Substitutions in a nanobody against a DUF3539 family protein

The target is a DUF3539 family protein from Cyanophyceae, possibly only one domain of it: MSETYLNHPTFGLLSRVCLVDEHRSLFTTLYAQRLFFLIIQSPSGLQFDPITRSDAKMMVENRMRAVKRQGYFDEHDTLQIIYKRTFS
The binder is a nanobody, and this is the design from which the rounds begin: QVQLQESGGGLVQPGGSLRLSCTASESISDFISIGWYRQISGKERELVARIRISSGSLDYSDSVKGRFTITRDNTKNTVYLQMNSLKRGDTAVYYCNALVVVLFRAEDIWGQGTQVTVSS

Structure prediction before any mutation:
């Protein structure tokens, strides 16, 4: 999915943290209590799945490893700073 | 917001040297990268030299390798571009650039630029 921001009907503006895979992205709240959503793209639309902080942490860790292997060092370094700020 | 202040530009003869400075309003140890781009009149802005903060690796454009050196002083939140053996083709506006994380996105921060003119 290409969206950087999504509006949650209850929790307001969400910002994409990282891609999880081809059809799933991790989003978090910008201006509300820190919550995490897995956003799933399908032909029928977007699904907003709330997930735990622990699951979100693992998804970011997995993405960091993946982008480092692929040589996407700017994305890796960006995520490393986000990870430290969000989960430490 | 992060702000960048350049200094050190000016007029110099071919073969001469200049040192540019860029001071950040916040700690550069928290940046993704910091460095220098230039805009030669009539051309698009191009990378000159960059430090990737996490790895410490340095990137130079081929046109400046061996002549320009980027260094940093974390205690002063400052990066330097030592420009030696200057050529007329180095005449440009030089911009300090930092790549920083704002919220959950990488964003470019630019200085106002400093003119370097190489002319006899």

Residues are numbered sequentially along each chain as shown, so the nanobody numbers do not follow an antibody scheme. Structures and outcomes alike come from computation, not from experiment, and whether any of these designs really binds is unknown.

The site on the target combines a helical face, including F73, D74, D77, T78, Q80, I81, I82 and R85, with strand and loop residues such as T4, Y5, S15, R16, V17, T28, L30 and R34. It therefore offers greasy surface, acidic side chains and several arginines close together. In the starting model, the binder's CDR1 reaches it through I32, which sits against target T78. In CDR2, binder R52 forms a salt bridge with D74 and S54 hydrogen-bonds to Q80. CDR3 supplies the rest: V101 lies against T78, I81 and I82 and hydrogen-bonds through its backbone to R85; L103 touches L30; F104 covers V17, T28, L30 and I82; and R105 rests on T4, with its positive charge near that of target R16. Each round changes this binder, and a substitution is kept only if it improves on the reference, the best design so far.

Round 1 tries F104Y in CDR3, which is predicted to destabilize the complex. The reference stays as it was. F104 lies against V17, T28, L30 and I82 of the target, and tyrosine keeps all four neighbors while adding S15. The contact list therefore does not explain the loss. One possible reason is that the added hydroxyl is a polar group placed in mostly greasy surroundings.

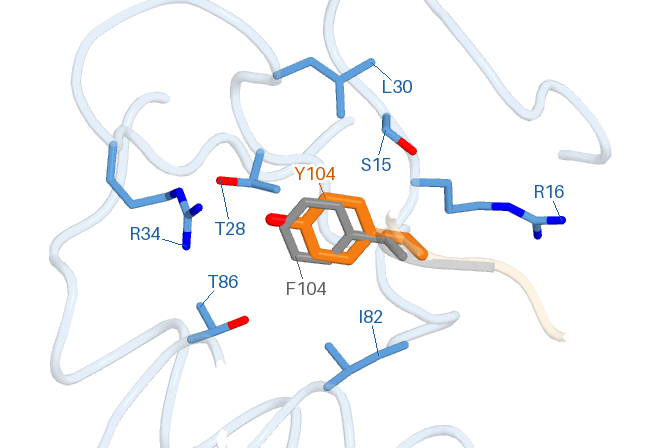
Close-up of F104Y, with the old side chain in gray, the new one in orange and target residues S15, R16, T28, L30, R34, I82 and T86 in blue. Dashes in these pictures mark polar contacts in a single prediction; the text follows the consensus of the predictions, so the two can differ.

Round 2 makes the substitution V101W, also in CDR3, and it is predicted to destabilize the complex strongly, so it is dropped. In the reference, V101 nestles against T78, I81 and I82 while its backbone hydrogen-bonds to R85. With tryptophan there, the modelling finds no placement it can trust. The likely reason is size: the indole is far bulkier than the valine side chain it replaces.

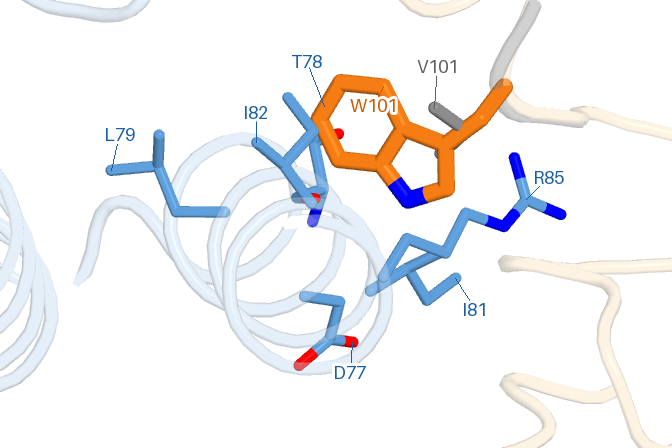
Close-up of V101W, laid onto the earlier design's pose, with target residues D77, T78, L79, I81, I82 and R85.

Round 3 turns to CDR1 with F31M, which is predicted to leave the stability of the complex about unchanged; the reference is retained. F31 is only marginally in contact with target I81, and methionine is no closer. A side chain with so little to do at the interface probably has little to lose when one greasy group replaces another.

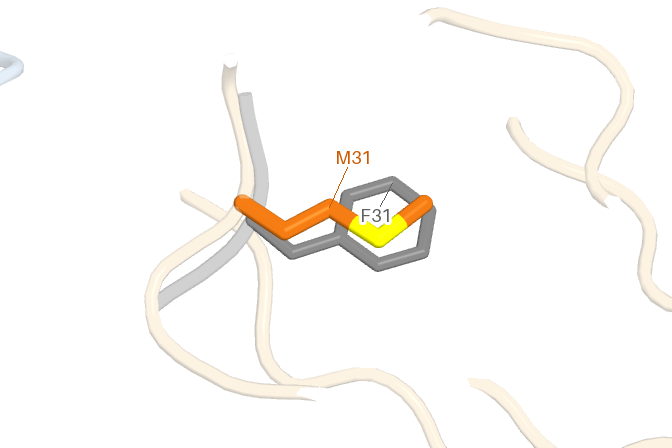
Close-up of F31M, where no target residue is close enough to be drawn.

Round 4 tests I32L, next door in CDR1. It is predicted to destabilize the complex by a wide margin, and the reference stands. I32 rests on target T78; with leucine, no reliable pose emerges. Leucine has the same number of carbons and is just as greasy, so the difference presumably lies in shape, since its side chain branches one carbon farther out.

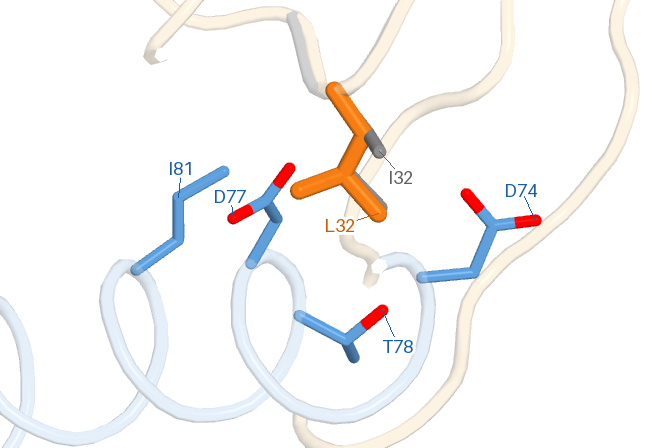
Close-up of I32L, laid onto the earlier design's pose, with target residues D74, D77, T78 and I81.

Round 5 brings R105Q in CDR3, and this one is predicted to stabilize the complex. It becomes the new reference. R105 touches T4 but holds its positive charge close to that of target R16. Glutamine keeps the contact with T4 and hydrogen-bonds to the backbone of R16. The gain plausibly comes from removing the repulsion between like charges while keeping a polar group that can hydrogen-bond.

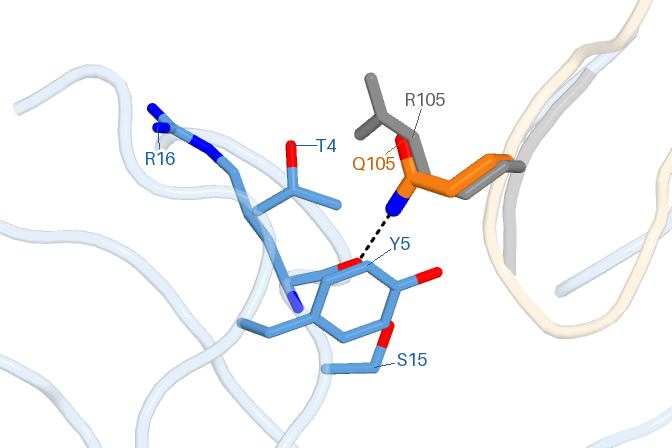
Close-up of R105Q, with target residues T4, Y5, S15 and R16.

Round 6, building on the design with Q105, introduces S54D in CDR2. The change is predicted to destabilize the complex severely and is not carried forward. S54 hydrogen-bonds to target Q80, whereas the aspartate variant yields no dependable pose. Aspartate brings a negative charge to a part of the target that already carries the acidic D77, so repulsion is a reasonable suspect.

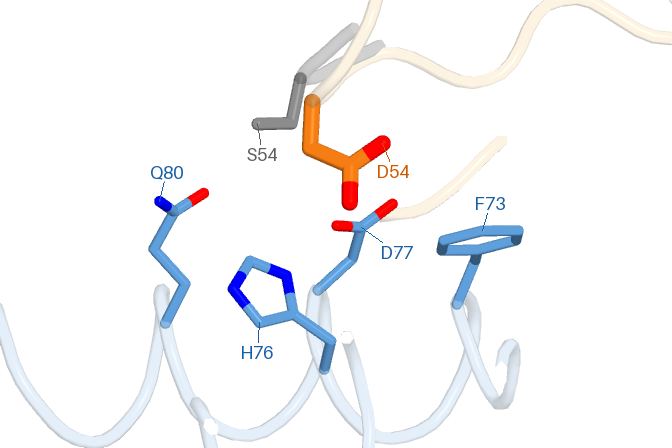
Close-up of S54D, laid onto the earlier design's pose, with target residues F73, H76, D77 and Q80.

Round 7 goes back to position 105 with Q105E, which is predicted to destabilize the complex greatly, leaving the reference in place. Glutamate does form a salt bridge with target R16, but the contact with T4 and the hydrogen bond to the R16 backbone both disappear. Nearby, binder F104 gains R16 as a neighbor and loses L30 and R34. The new charge pair apparently does not make up for what is given up around it.

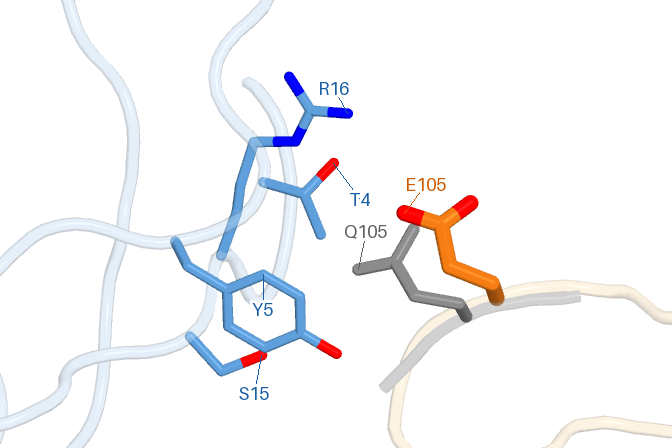
Close-up of Q105E, with target residues T4, Y5, S15 and R16.

Round 8 places a charge in CDR1 with I32K. This is predicted to destabilize the complex heavily, and the reference is unchanged. Isoleucine's contact with T78 gives way to a model without a settled binding pose. Target D74 and D77 are in the neighborhood, yet their negative charges do not rescue the lysine. The probable cost is putting a long, charged chain where a compact greasy one sat.

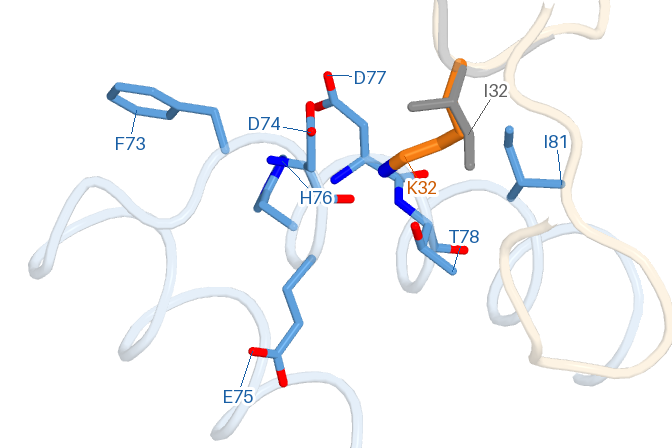
Close-up of I32K, laid onto the earlier design's pose, with target residues F73, D74, E75, H76, D77, T78 and I81.

Round 9 cuts back the CDR3 aromatic with F104S, and the result is predicted to destabilize the complex drastically. The reference holds. In the current reference F104 touches S15, V17, T28, L30, R34 and I82, a broader set than in the starting model. Serine leaves the modelling without a convincing pose. It is small and polar, so it most likely cannot replace the greasy surface of the ring.

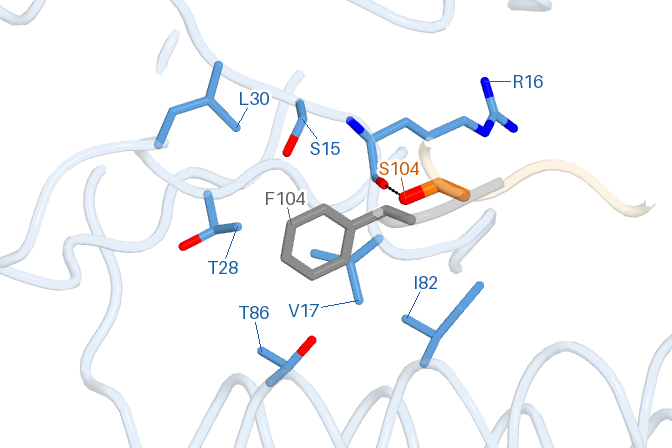
Close-up of F104S, with target residues S15, R16, V17, T28, L30, I82 and T86.

Round 10 substitutes V101E, which is predicted to destabilize the complex to a large degree, and it is set aside. Valine's contacts with T78, I81 and I82, along with the backbone hydrogen bond to R85, are replaced by no trustworthy arrangement. A charged side chain facing two isoleucines is a poor chemical match, which probably accounts for the result.

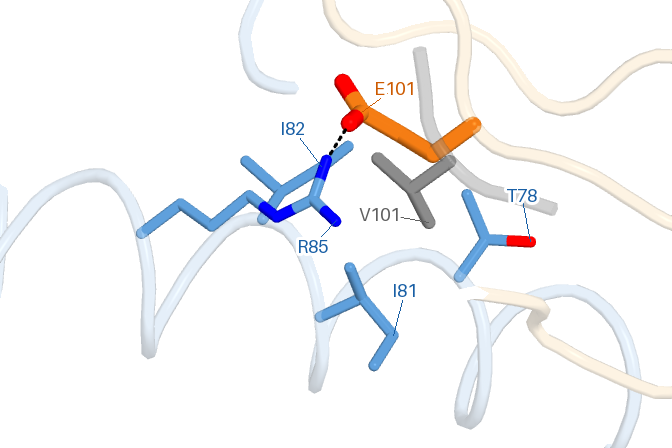
Close-up of V101E, with target residues T78, I81, I82 and R85.

Round 11 makes the substitution F104L; it is predicted to destabilize the complex by a large amount, so F104 remains. Leucine keeps L30 and I82 but loses S15, V17, T28 and R34. Binder L103 also comes away from L30, while R52 picks up a contact with target F73. Leucine is greasy but smaller than phenylalanine and not aromatic, and it seems unable to cover the same area.

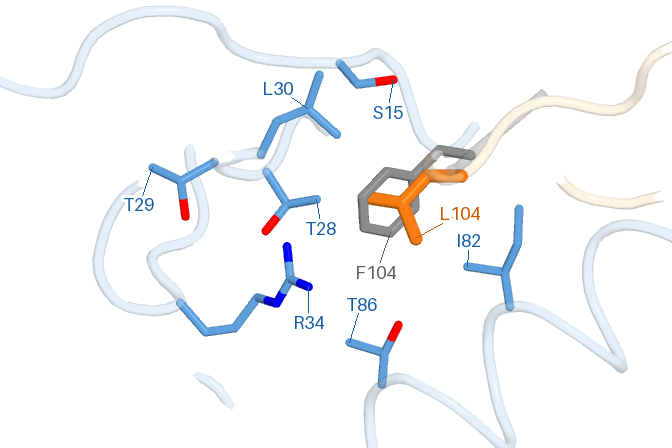
Close-up of F104L, with target residues S15, T28, T29, L30, R34, I82 and T86.

Round 12 offers the longer F104M, which is predicted to destabilize the complex, though less than the leucine did. The reference does not change. Methionine holds on to S15, T28, L30 and I82 but gives up V17 and R34. Elsewhere, Q105 gains target Y5 and V101 loses T78. Its length may recover some of the reach that leucine lacks, but it has no flat ring to offer.

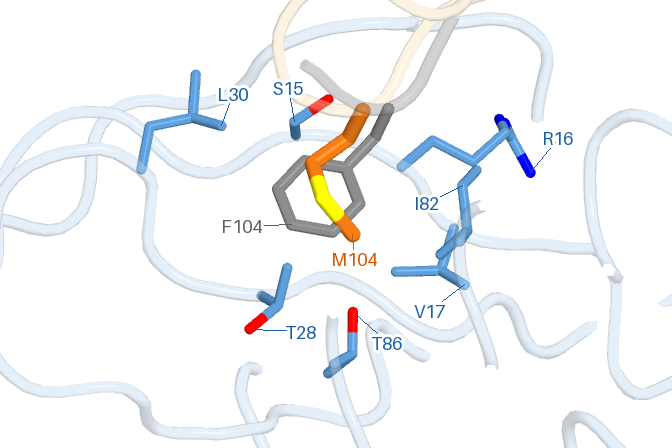
Close-up of F104M, with target residues S15, R16, V17, T28, L30, I82 and T86.

Round 13 strips position 105 with Q105G, a change predicted to destabilize the complex markedly and therefore not adopted. Glutamine touches T4 and hydrogen-bonds to the R16 backbone through its side chain. Glycine has no side chain to do either, and the model no longer gives a pose worth relying on. Added backbone flexibility may contribute as well.

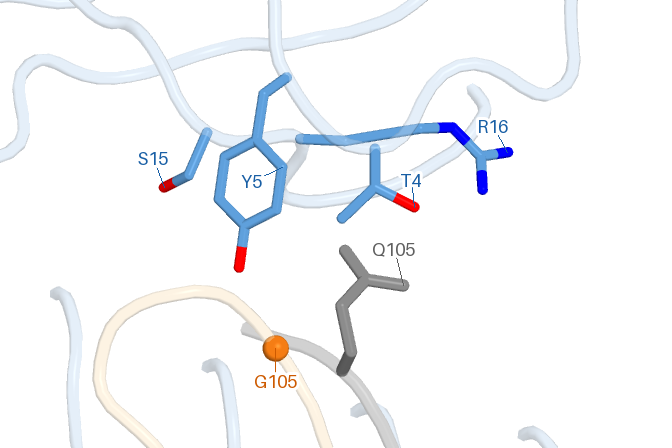
Close-up of Q105G, with target residues T4, Y5, S15 and R16.

Round 14 tries L99T near the start of CDR3, and it is predicted to destabilize the complex. The reference remains. L99 only grazes target D74, and threonine makes no steady contact at all. So slight a contact hardly explains the loss; the change to a smaller, more polar side chain may matter in some way that the contacts do not show.

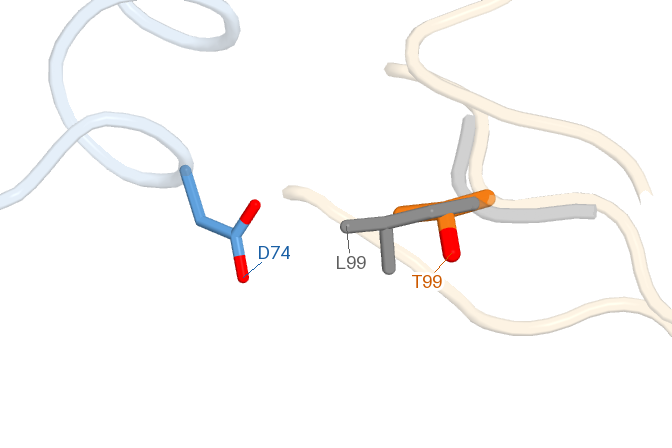
Close-up of L99T, with target residue D74.

Round 15 puts methionine at the same place. L99M is predicted to make no real difference to the stability of the complex, and leucine is kept. Methionine also loses the faint touch on D74, so that touch cannot be what counts. Like leucine, methionine is greasy and of similar bulk, which may be why it is tolerated.

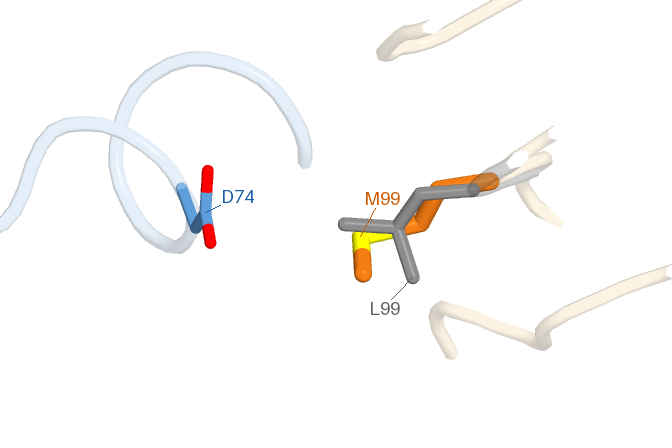
Close-up of L99M, with target residue D74.

Round 16 returns to CDR2 with S54Y, which is predicted to be roughly neutral for the stability of the complex; the reference carries on. Serine's hydrogen bond to Q80 is exchanged for contacts between the tyrosine and H76, D77 and Q80. The broader contact seems to offset the lost hydrogen bond without adding a net benefit.

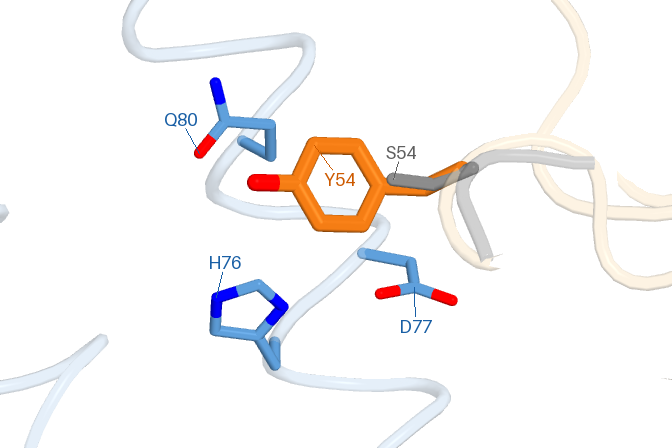
Close-up of S54Y, with target residues H76, D77 and Q80.

Round 17 trims a side chain with V101A, and this is predicted to destabilize the complex. Valine stays in the reference. Alanine retains the backbone hydrogen bond to R85 but no longer reaches T78, I81 or I82, while R52 gains a contact with F73. With the hydrogen bond intact, the missing greasy bulk is the likely cause.

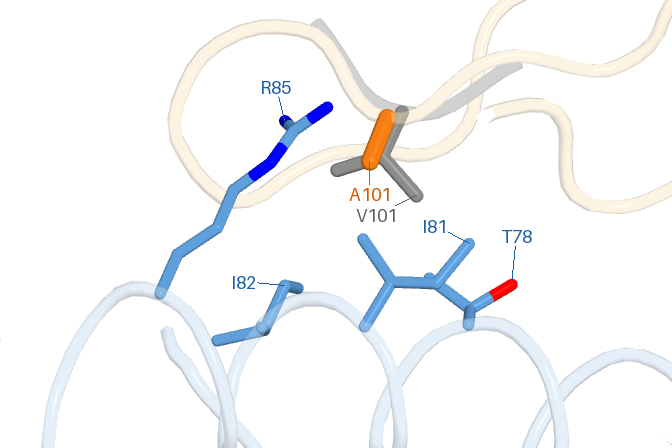
Close-up of V101A, with target residues T78, I81, I82 and R85.

Round 18 applies F31Y in CDR1, and it is predicted to have almost no effect on the stability of the complex, so the reference is kept. Tyrosine brushes I81 as lightly as phenylalanine did, and R52 gains F73. The added hydroxyl probably costs little at a position this marginal to the interface.

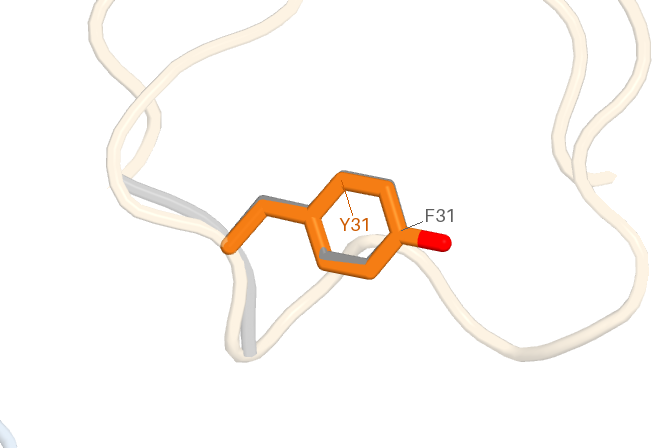
Close-up of F31Y, where no target residue is close enough to be drawn.

Round 19 substitutes I32V, which is predicted to stabilize the complex, and it becomes the reference. Valine keeps the contact with T78 and adds D77. Around it, R52 gains F73, S54 gains a hydrogen bond to D77, and L99 now sits against D74. Valine is one carbon shorter than isoleucine but keeps the branch next to the backbone, and this more compact shape may let the neighboring loops settle closer to the target.

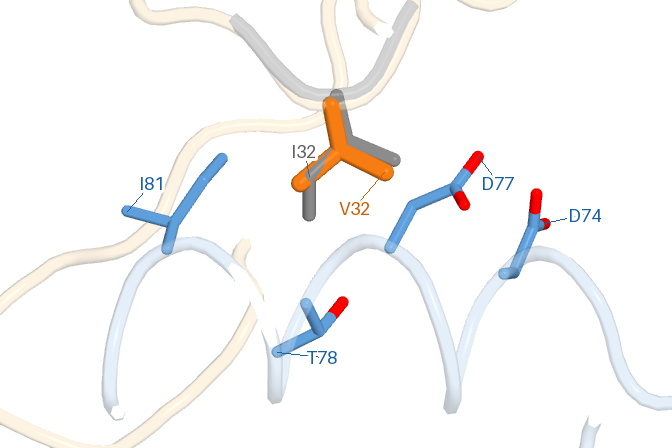
Close-up of I32V, with target residues D74, D77, T78 and I81.

The best design of the run therefore carries R105Q + I32V: QVQLQESGGGLVQPGGSLRLSCTASESISDFVSIGWYRQISGKERELVARIRISSGSLDYSDSVKGRFTITRDNTKNTVYLQMNSLKRGDTAVYYCNALVVVLFQAEDIWGQGTQVTVSS

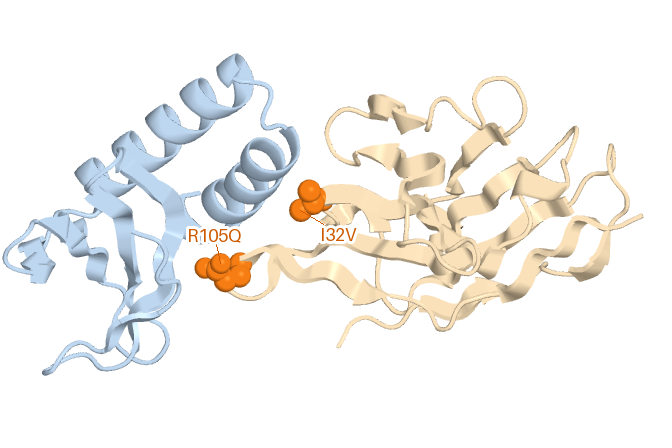
The whole final complex, with the target in pale blue, the binder in pale orange and the side chains that differ from the start as orange spheres.

Together the two substitutions are predicted to stabilize the complex by a large margin over the starting design, and the interface is modelled with confidence. In the final model, R50 forms a salt bridge with target D74 and R52 forms one with D77, while Q105 also hydrogen-bonds to S15.

What this target wants, as far as the predictions show, is a greasy CDR3 center with well-chosen polar contacts around it. Position 104 should be phenylalanine: tyrosine, methionine, leucine and serine are all predicted to be worse, so both greasiness and a full ring appear to matter. Position 101, facing T78, I81 and I82, favors a mid-sized greasy side chain. Valine suits it, alanine is too small, and tryptophan and glutamate fare far worse.

Position 105, beside T4 and R16, favors a neutral polar side chain that can hydrogen-bond. Glutamine is predicted to beat arginine, glutamate and glycine, so a salt bridge with R16 is not worth pursuing there for its own sake. Position 32, against T78 and D77, favors a compact side chain branched next to the backbone: valine first, then isoleucine, with leucine and lysine to be avoided.

Position 54 accepts serine or tyrosine, but not the negative charge of aspartate near the target's acidic residues. Position 99 seems to prefer a greasy side chain, leucine or methionine, over threonine, for reasons the contacts leave unclear. Position 31 tolerates phenylalanine, methionine or tyrosine and offers little to gain from those swaps. The arginines at 50 and 52 suit D74 and D77 by charge, but neither was varied, so their importance remains an inference from the model.